Mutations in a minibinder against a luciferase-like domain protein

The target was a luciferase-like domain-containing protein from unclassified Candidatus Rokubacteria, possibly a single domain of it. Its site consisted of a strand open to backbone pairing, flanked by loops and by helices bearing aromatic and aliphatic side chains.

Target sequence: MHVHPFNSPKYLREYVQPAVNDGLRASGRKREDLTYVTSTFVVVGDTEQELAQNRQAVKQQIAFYASTRTYEPVLAAHGWQDLTPALHRKSIEGDWTGMANVITDEMVDTFAVTGTYETIGRKIQERYGGLLDRTSLYQPYQPGLDDPRLPRLIKEFNG

Starting binder, 69 residues: GEEELLRLMFQALPLVVEYAEKEMGEEVVLLRYGPNSPDKAVFKVYTKDGNAKTYVLSLEDMEELLRQQ

In the starting design, the binder's first strand paired through Val29, Leu31 and Tyr33 with the backbone of target Leu137, Gln139 and Tyr141. The binder's first helix lay across target Trp96, Phe64, Tyr65 and Tyr138, while its second strand reached target Leu150 and Ile154. All structures and binding outcomes here came from computation, not measurement. Each mutant was built on the running best, initially the starting design, and compared with it.

1. Binder Leu6, a first-helix residue that grazed target Gln60, was mutated to Phe. The prediction was that this mutant may well bind as tightly as the running best. The ring also only brushed Gln60, so its extra bulk apparently found nothing to rest against.

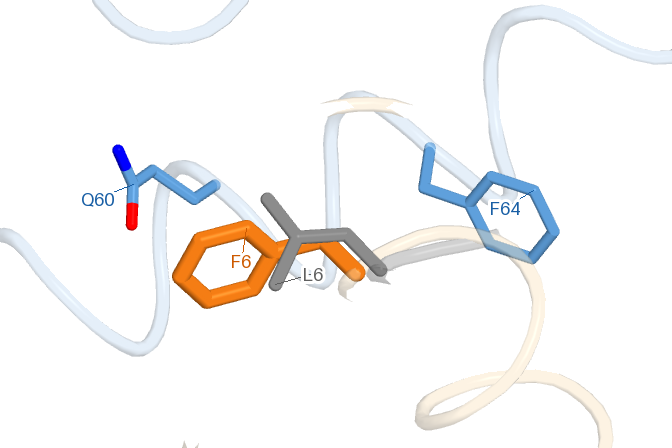
Binder Leu6 to Phe, with the old side chain gray, the new one orange, and target Gln60 and Phe64 blue. In every panel, a dashed line is a polar contact in that particular model; the text follows the consensus of the predictions, so the two can differ.

2. Binder Leu13, which lay against target Tyr138 from the first helix, became Trp. Binding was predicted to stay about the same. Trp kept that contact, reached target Pro5 and hydrogen-bonded to target Tyr65. Binder Arg32 and Tyr33 lost some contacts, however, which may have offset the gains.

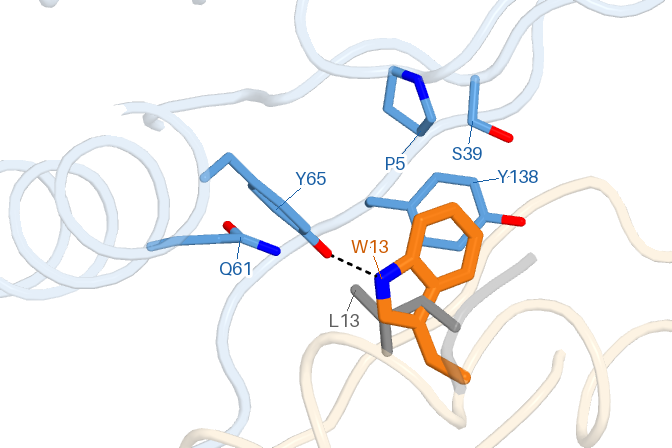
Binder Leu13 to Trp, with target Pro5, Tyr65 and Tyr138.

3. Binder Glu3, resting on target Trp96 near the start of the first helix, became Ala. Modelled target engagement was comparable to the running best. Ala still touched Trp96, suggesting that the carboxylate was dispensable, and binder Lys48 gained contact with target Asn158.

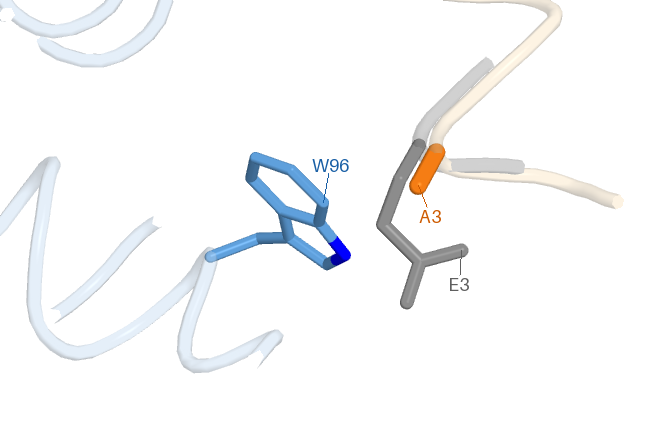
Binder Glu3 to Ala, beside target Trp96.

4. This mutant combined binder Glu3 to Met, Arg32 to Met and Tyr46 to Phe. Glu3 had touched target Trp96, and second-strand Tyr46 target Leu150 and Ile154. First-strand Arg32 had hydrogen-bonded to target Gln139 and lain against Tyr141 and Leu150. The result was a predicted hit comparable to the running best. Met3 added target Phe64, while Met32 and Phe46 preserved the packing without the Gln139 bond. Nonpolar contact seemed sufficient in this combination.

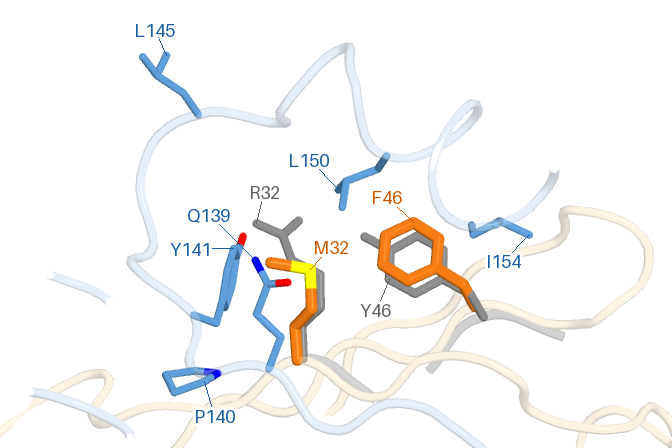
Binder Arg32 to Met and Tyr46 to Phe, with target Gln139, Tyr141, Leu150 and Ile154.

5. Binder Gly1 to Ser, Leu13 to Met and Leu59 to Ile came together. Leu13 had contacted target Tyr138, whereas terminal Gly1 and second-helix Leu59 had no lasting partner on the target. The binder was expected to bind just as tightly. Met13 stayed on Tyr138, plausibly as a like-for-like hydrophobic replacement, and the other two remained outside the interface.

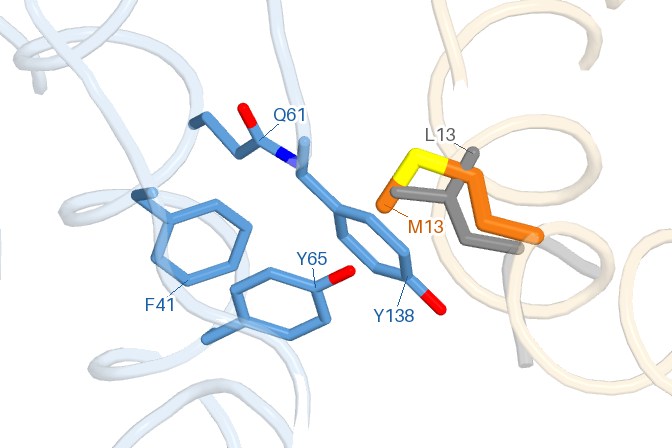
Binder Leu13 to Met, with target Phe41, Tyr65 and Tyr138.

6. Binder Leu13 to Met was joined by Leu30 to Ile and Arg32 to Glu. Leu13 had touched target Tyr138, first-strand Leu30 target Leu137 and Ile154, and Arg32 target Gln139, Tyr141 and Leu150. Predicted binding underperformed the running best. No reliable bound arrangement emerged, so contacts could not explain the loss. A negative charge near target Leu150 and Asp146 was a plausible cause, but was not tested alone.

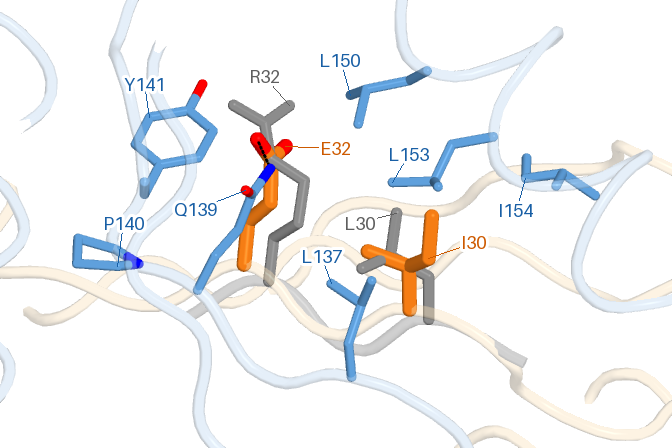
Binder Arg32 to Glu and Leu30 to Ile, with target Leu137, Gln139, Tyr141 and Leu150.

7. Binder Glu3 to Gln, Leu13 to Ala and Leu30 to Tyr replaced the residues touching target Trp96, Tyr138 and the Leu137 and Ile154 pair, respectively. The prediction was that this mutant may well bind less tightly than the running best. Its placement on the target was uncertain. Either lost packing at position 13 or a bulky, polar-tipped ring at position 30 could have been responsible.

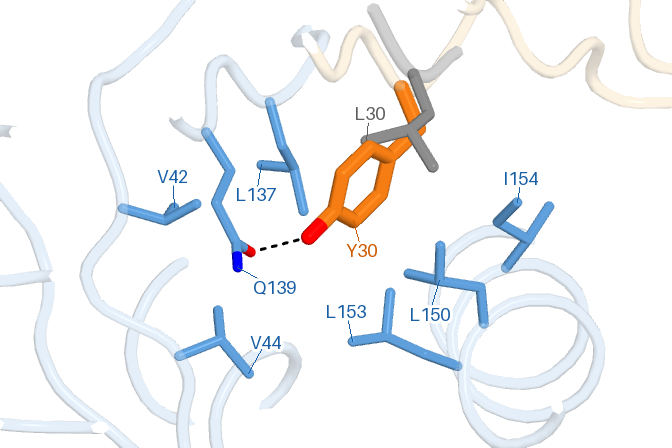
Binder Leu30 to Tyr, with target Leu137, Leu150, Leu153 and Ile154.

8. Binder Leu13 to Ala, alone, shortened the side chain lying on target Tyr138. Computed binding stayed about the same. Ala scarcely reached Tyr138, binder Tyr33 and Val42 lost contact with target Pro140 and Pro143, and binder Leu6 met target Trp96. A large residue at position 13 thus appeared unnecessary, shifting suspicion for the previous loss toward Tyr30.

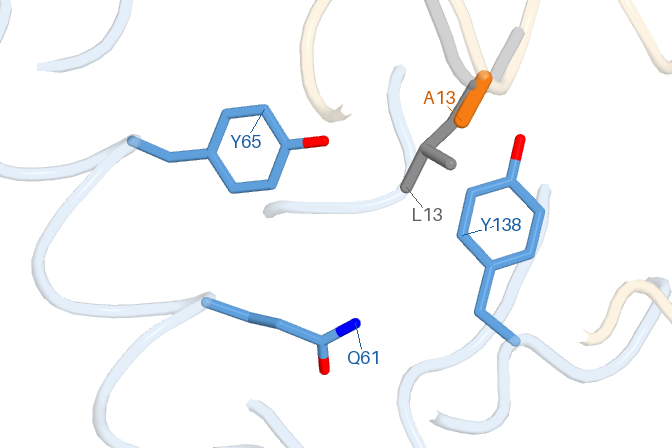
Binder Leu13 to Ala, with target Gln61, Tyr65 and Tyr138.

9. Binder Arg7 became Tyr. From the first helix, Arg had lain against target Phe64 and Trp96 and hydrogen-bonded to target Ser91. Predicted engagement was comparable to the running best. Tyr retained only Phe64, and binder Val42 left target Tyr141, suggesting that the arginine's other contacts were not essential.

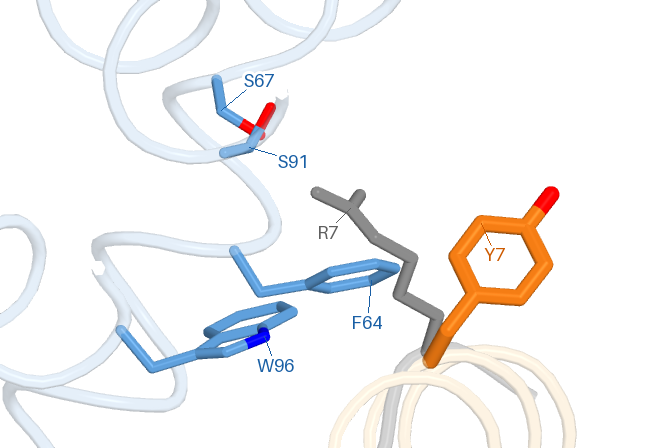
Binder Arg7 to Tyr, with target Phe64, Ser91 and Trp96.

10. Binder Leu30, seated on target Leu137 and Ile154, became Ile. This binder was modelled as a hit on a par with the running best. Ile kept Ile154 and exchanged Leu137 for target Leu153. The hydrophobic patch apparently accepted either isomer, making Glu32 the likelier liability in mutant 6.

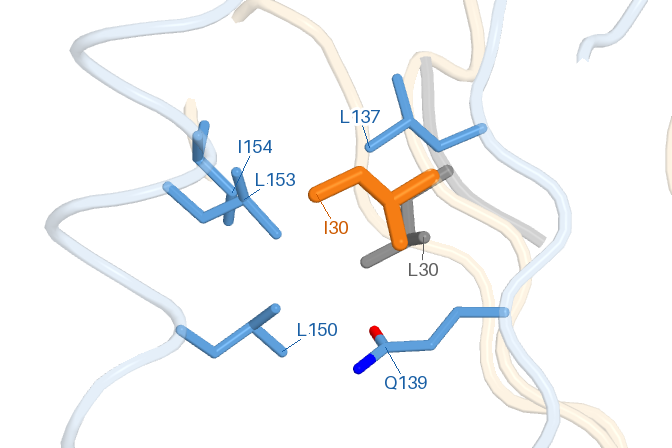
Binder Leu30 to Ile, with target Leu137, Leu153 and Ile154.

11. Binder Leu6, in marginal contact with target Gln60, became Arg. The binder was expected to bind just as tightly. Arg formed a hydrogen bond to Gln60, but such a bond at the rim of an interface competes with water and probably added little.

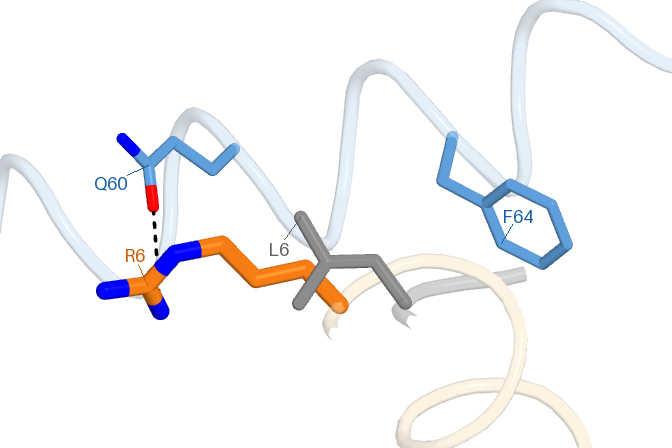
Binder Leu6 to Arg, with target Gln60 and Phe64.

12. Binder Glu3 to Lys reversed the charge beside target Trp96. Predicted binding paralleled the running best, still the starting design. Lys kept the Trp96 contact and hydrogen-bonded to the backbone of target Ser91. As with Ala, charge here seemed to matter little.

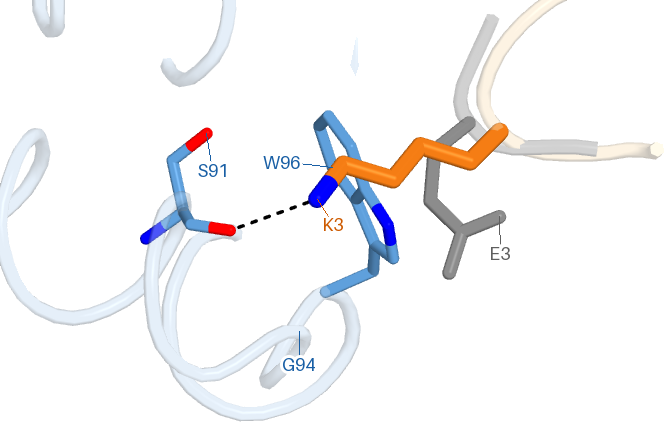
Binder Glu3 to Lys, with target Ser91, Gly94 and Trp96.

13. The binder's first helix received Leu6 to Arg, Phe10 to Tyr and Val17 to Gln. Leu6 had grazed target Gln60, and Val17 had rested on target Tyr138. Phe10 had contacted target Gln61, Phe64 and Tyr65, with a backbone hydrogen bond to the last. The prediction was that this mutant may well bind far more tightly, and it became the running best. Gln17 hydrogen-bonded to target Ser39, Ser136 and Tyr138, Tyr10 added Gln60 to the old contacts, and Arg6 only skimmed Gln60. Binder Pro14 met target Pro5, while binder Val42 left target Tyr141. An amide satisfying hydroxyl groups that valine could not was an attractive explanation, although neither Gln17 nor Tyr10 was introduced alone.

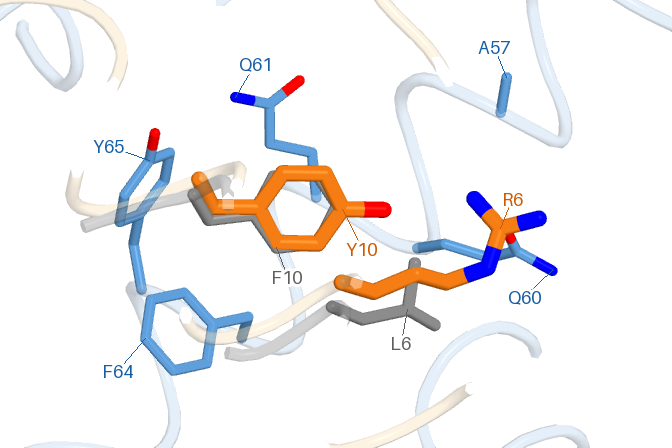
Binder Phe10 to Tyr and Leu6 to Arg, with target Gln60, Gln61, Phe64 and Tyr65.

14. In the new running best, binder Arg32 became Lys. Arg had hydrogen-bonded to target Gln139 and packed against Gln139, Tyr141 and Leu150. Binding was predicted to weaken greatly. Lys kept the charge and packing but lost the bond, and binder Val42 regained Tyr141. Met had lost that bond without evident cost in mutant 4, so the contacts alone did not explain this. Perhaps lysine's concentrated charge was harder to accommodate on this partly nonpolar surface, or the differing backgrounds mattered.

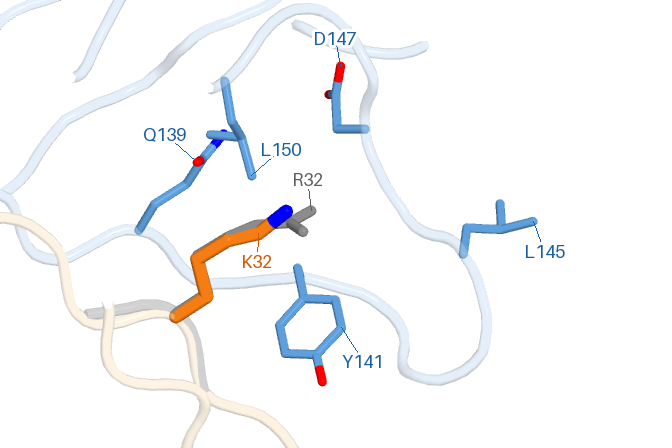
Binder Arg32 to Lys, with target Gln139, Tyr141 and Leu150.

15. Binder Arg6 to Thr, Arg32 to Met and Tyr33 to Ser were combined. Arg6 had skimmed target Gln60, and Arg32 had engaged target Gln139, Tyr141 and Leu150. Besides its strand pairing, Tyr33 had hydrogen-bonded to target Gln61 and packed among Gln61, Tyr138, Gln139 and Pro140. Modelled engagement was sharply reduced relative to the running best. Ser33 bonded to Tyr138 and still paired with Tyr141, but lost the ring's contacts and the backbone bond to Gln139. Met32 kept only its packing, Thr6 touched target Trp96, and binder Pro14 left target Pro5. Removing the ring was the likeliest cause, though it was not isolated.

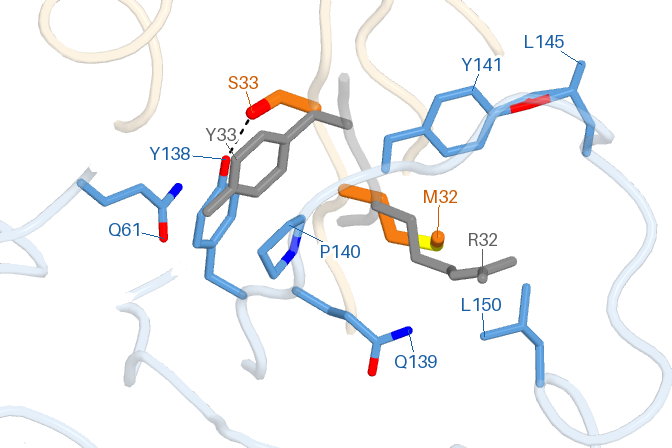
Binder Tyr33 to Ser and Arg32 to Met, with target Gln61, Tyr138, Gln139 and Tyr141.

16. Binder Lys48, a loop residue that touched target Asn158 and made a backbone hydrogen bond to it, became Arg. The binder was a predicted hit comparable to the running best. Arg also touched and hydrogen-bonded to Asn158, and binder Leu30 reached target Leu153. One long basic side chain apparently served as well as the other.

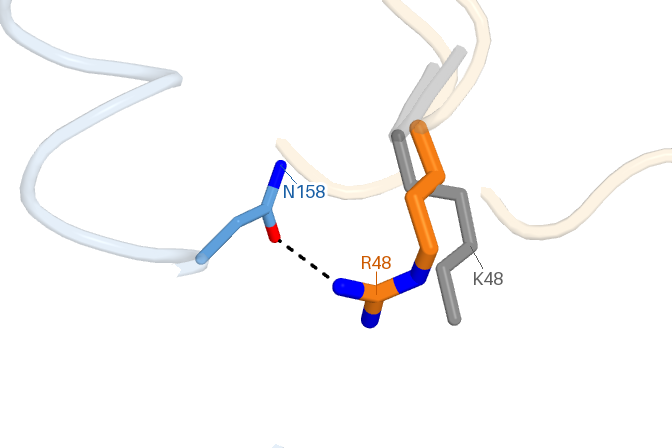
Binder Lys48 to Arg, beside target Asn158.

17. Binder Tyr10, spread over target Gln60, Gln61, Phe64 and Tyr65, became Thr. The binder was expected to bind just as tightly. Thr retained all but Gln60, kept the backbone bond to Tyr65 and hydrogen-bonded to Gln61. Elsewhere, binder Leu13, Leu30 and Val42 gained contacts, while Val29 left target Phe157. The ring seemed dispensable, which pointed indirectly to Gln17 for the gain in mutant 13.

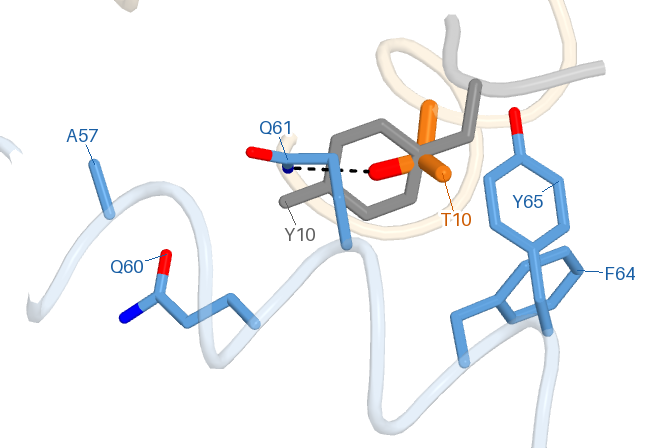
Binder Tyr10 to Thr, with target Gln60, Gln61, Phe64 and Tyr65.

18. Binder Pro35, late in the first strand and just within reach of target Pro143, became Met. Predicted binding outperformed the running best, and the mutation was kept. Met only brushed target Gln142 and Pro143, but binder Asn36 settled on Pro143 and binder Leu13 gained a backbone hydrogen bond to target Tyr138. Methionine's own contacts hardly explained the gain; releasing proline's backbone constraint may have let the strand sit better.

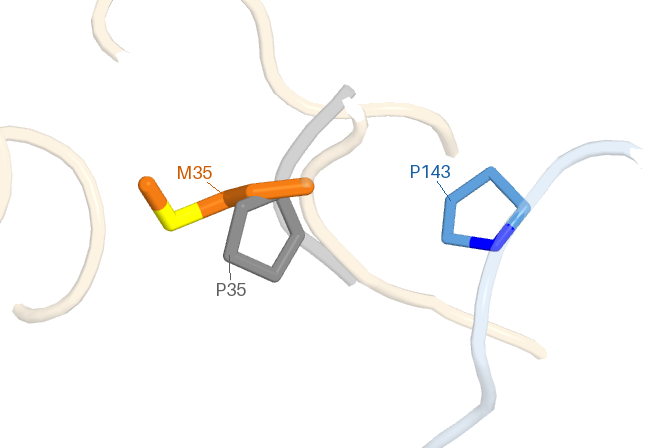
Binder Pro35 to Met, beside target Pro143.

The best design overall was mutant 18, carrying Leu6 to Arg, Phe10 to Tyr, Val17 to Gln and Pro35 to Met. It was predicted to bind far better than the start, with a confidently modelled interface.

Final sequence: GEEELRRLMYQALPLVQEYAEKEMGEEVVLLRYGMNSPDKAVFKVYTKDGNAKTYVLSLEDMEELLRQQ

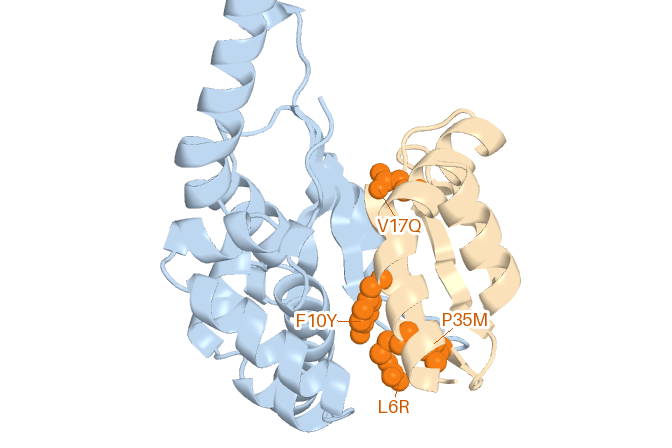
The final complex, with the target pale blue, the binder pale orange and the side chains that differ from the start as orange spheres.

The predictions favored a binder strand paired with target Leu137, Gln139 and Tyr141. Along it, they favored aliphatic Leu or Ile at position 30, Arg at 32 (Met was tolerated in one combination), Tyr at 33 against target Gln61 and Tyr138, and Met over Pro at 35. On the binder's helix, they favored the combination that placed polar Gln17 among target Ser39, Ser136 and Tyr138. Binder positions 3, 6, 7, 10, 13 and 48 tolerated substitution, and added contacts there did not by themselves improve predicted binding. An aromatic residue at binder position 46 covered target Leu150 and Ile154, while the salt bridges from binder Glu27 and Lys44 to target Arg134 and Asp146 went untested. The clearest substitution to avoid was Lys at binder position 32. Glu at 32, Tyr at 30 and Ser at 33 also appeared only in mutants predicted to bind less well, though always alongside other mutations.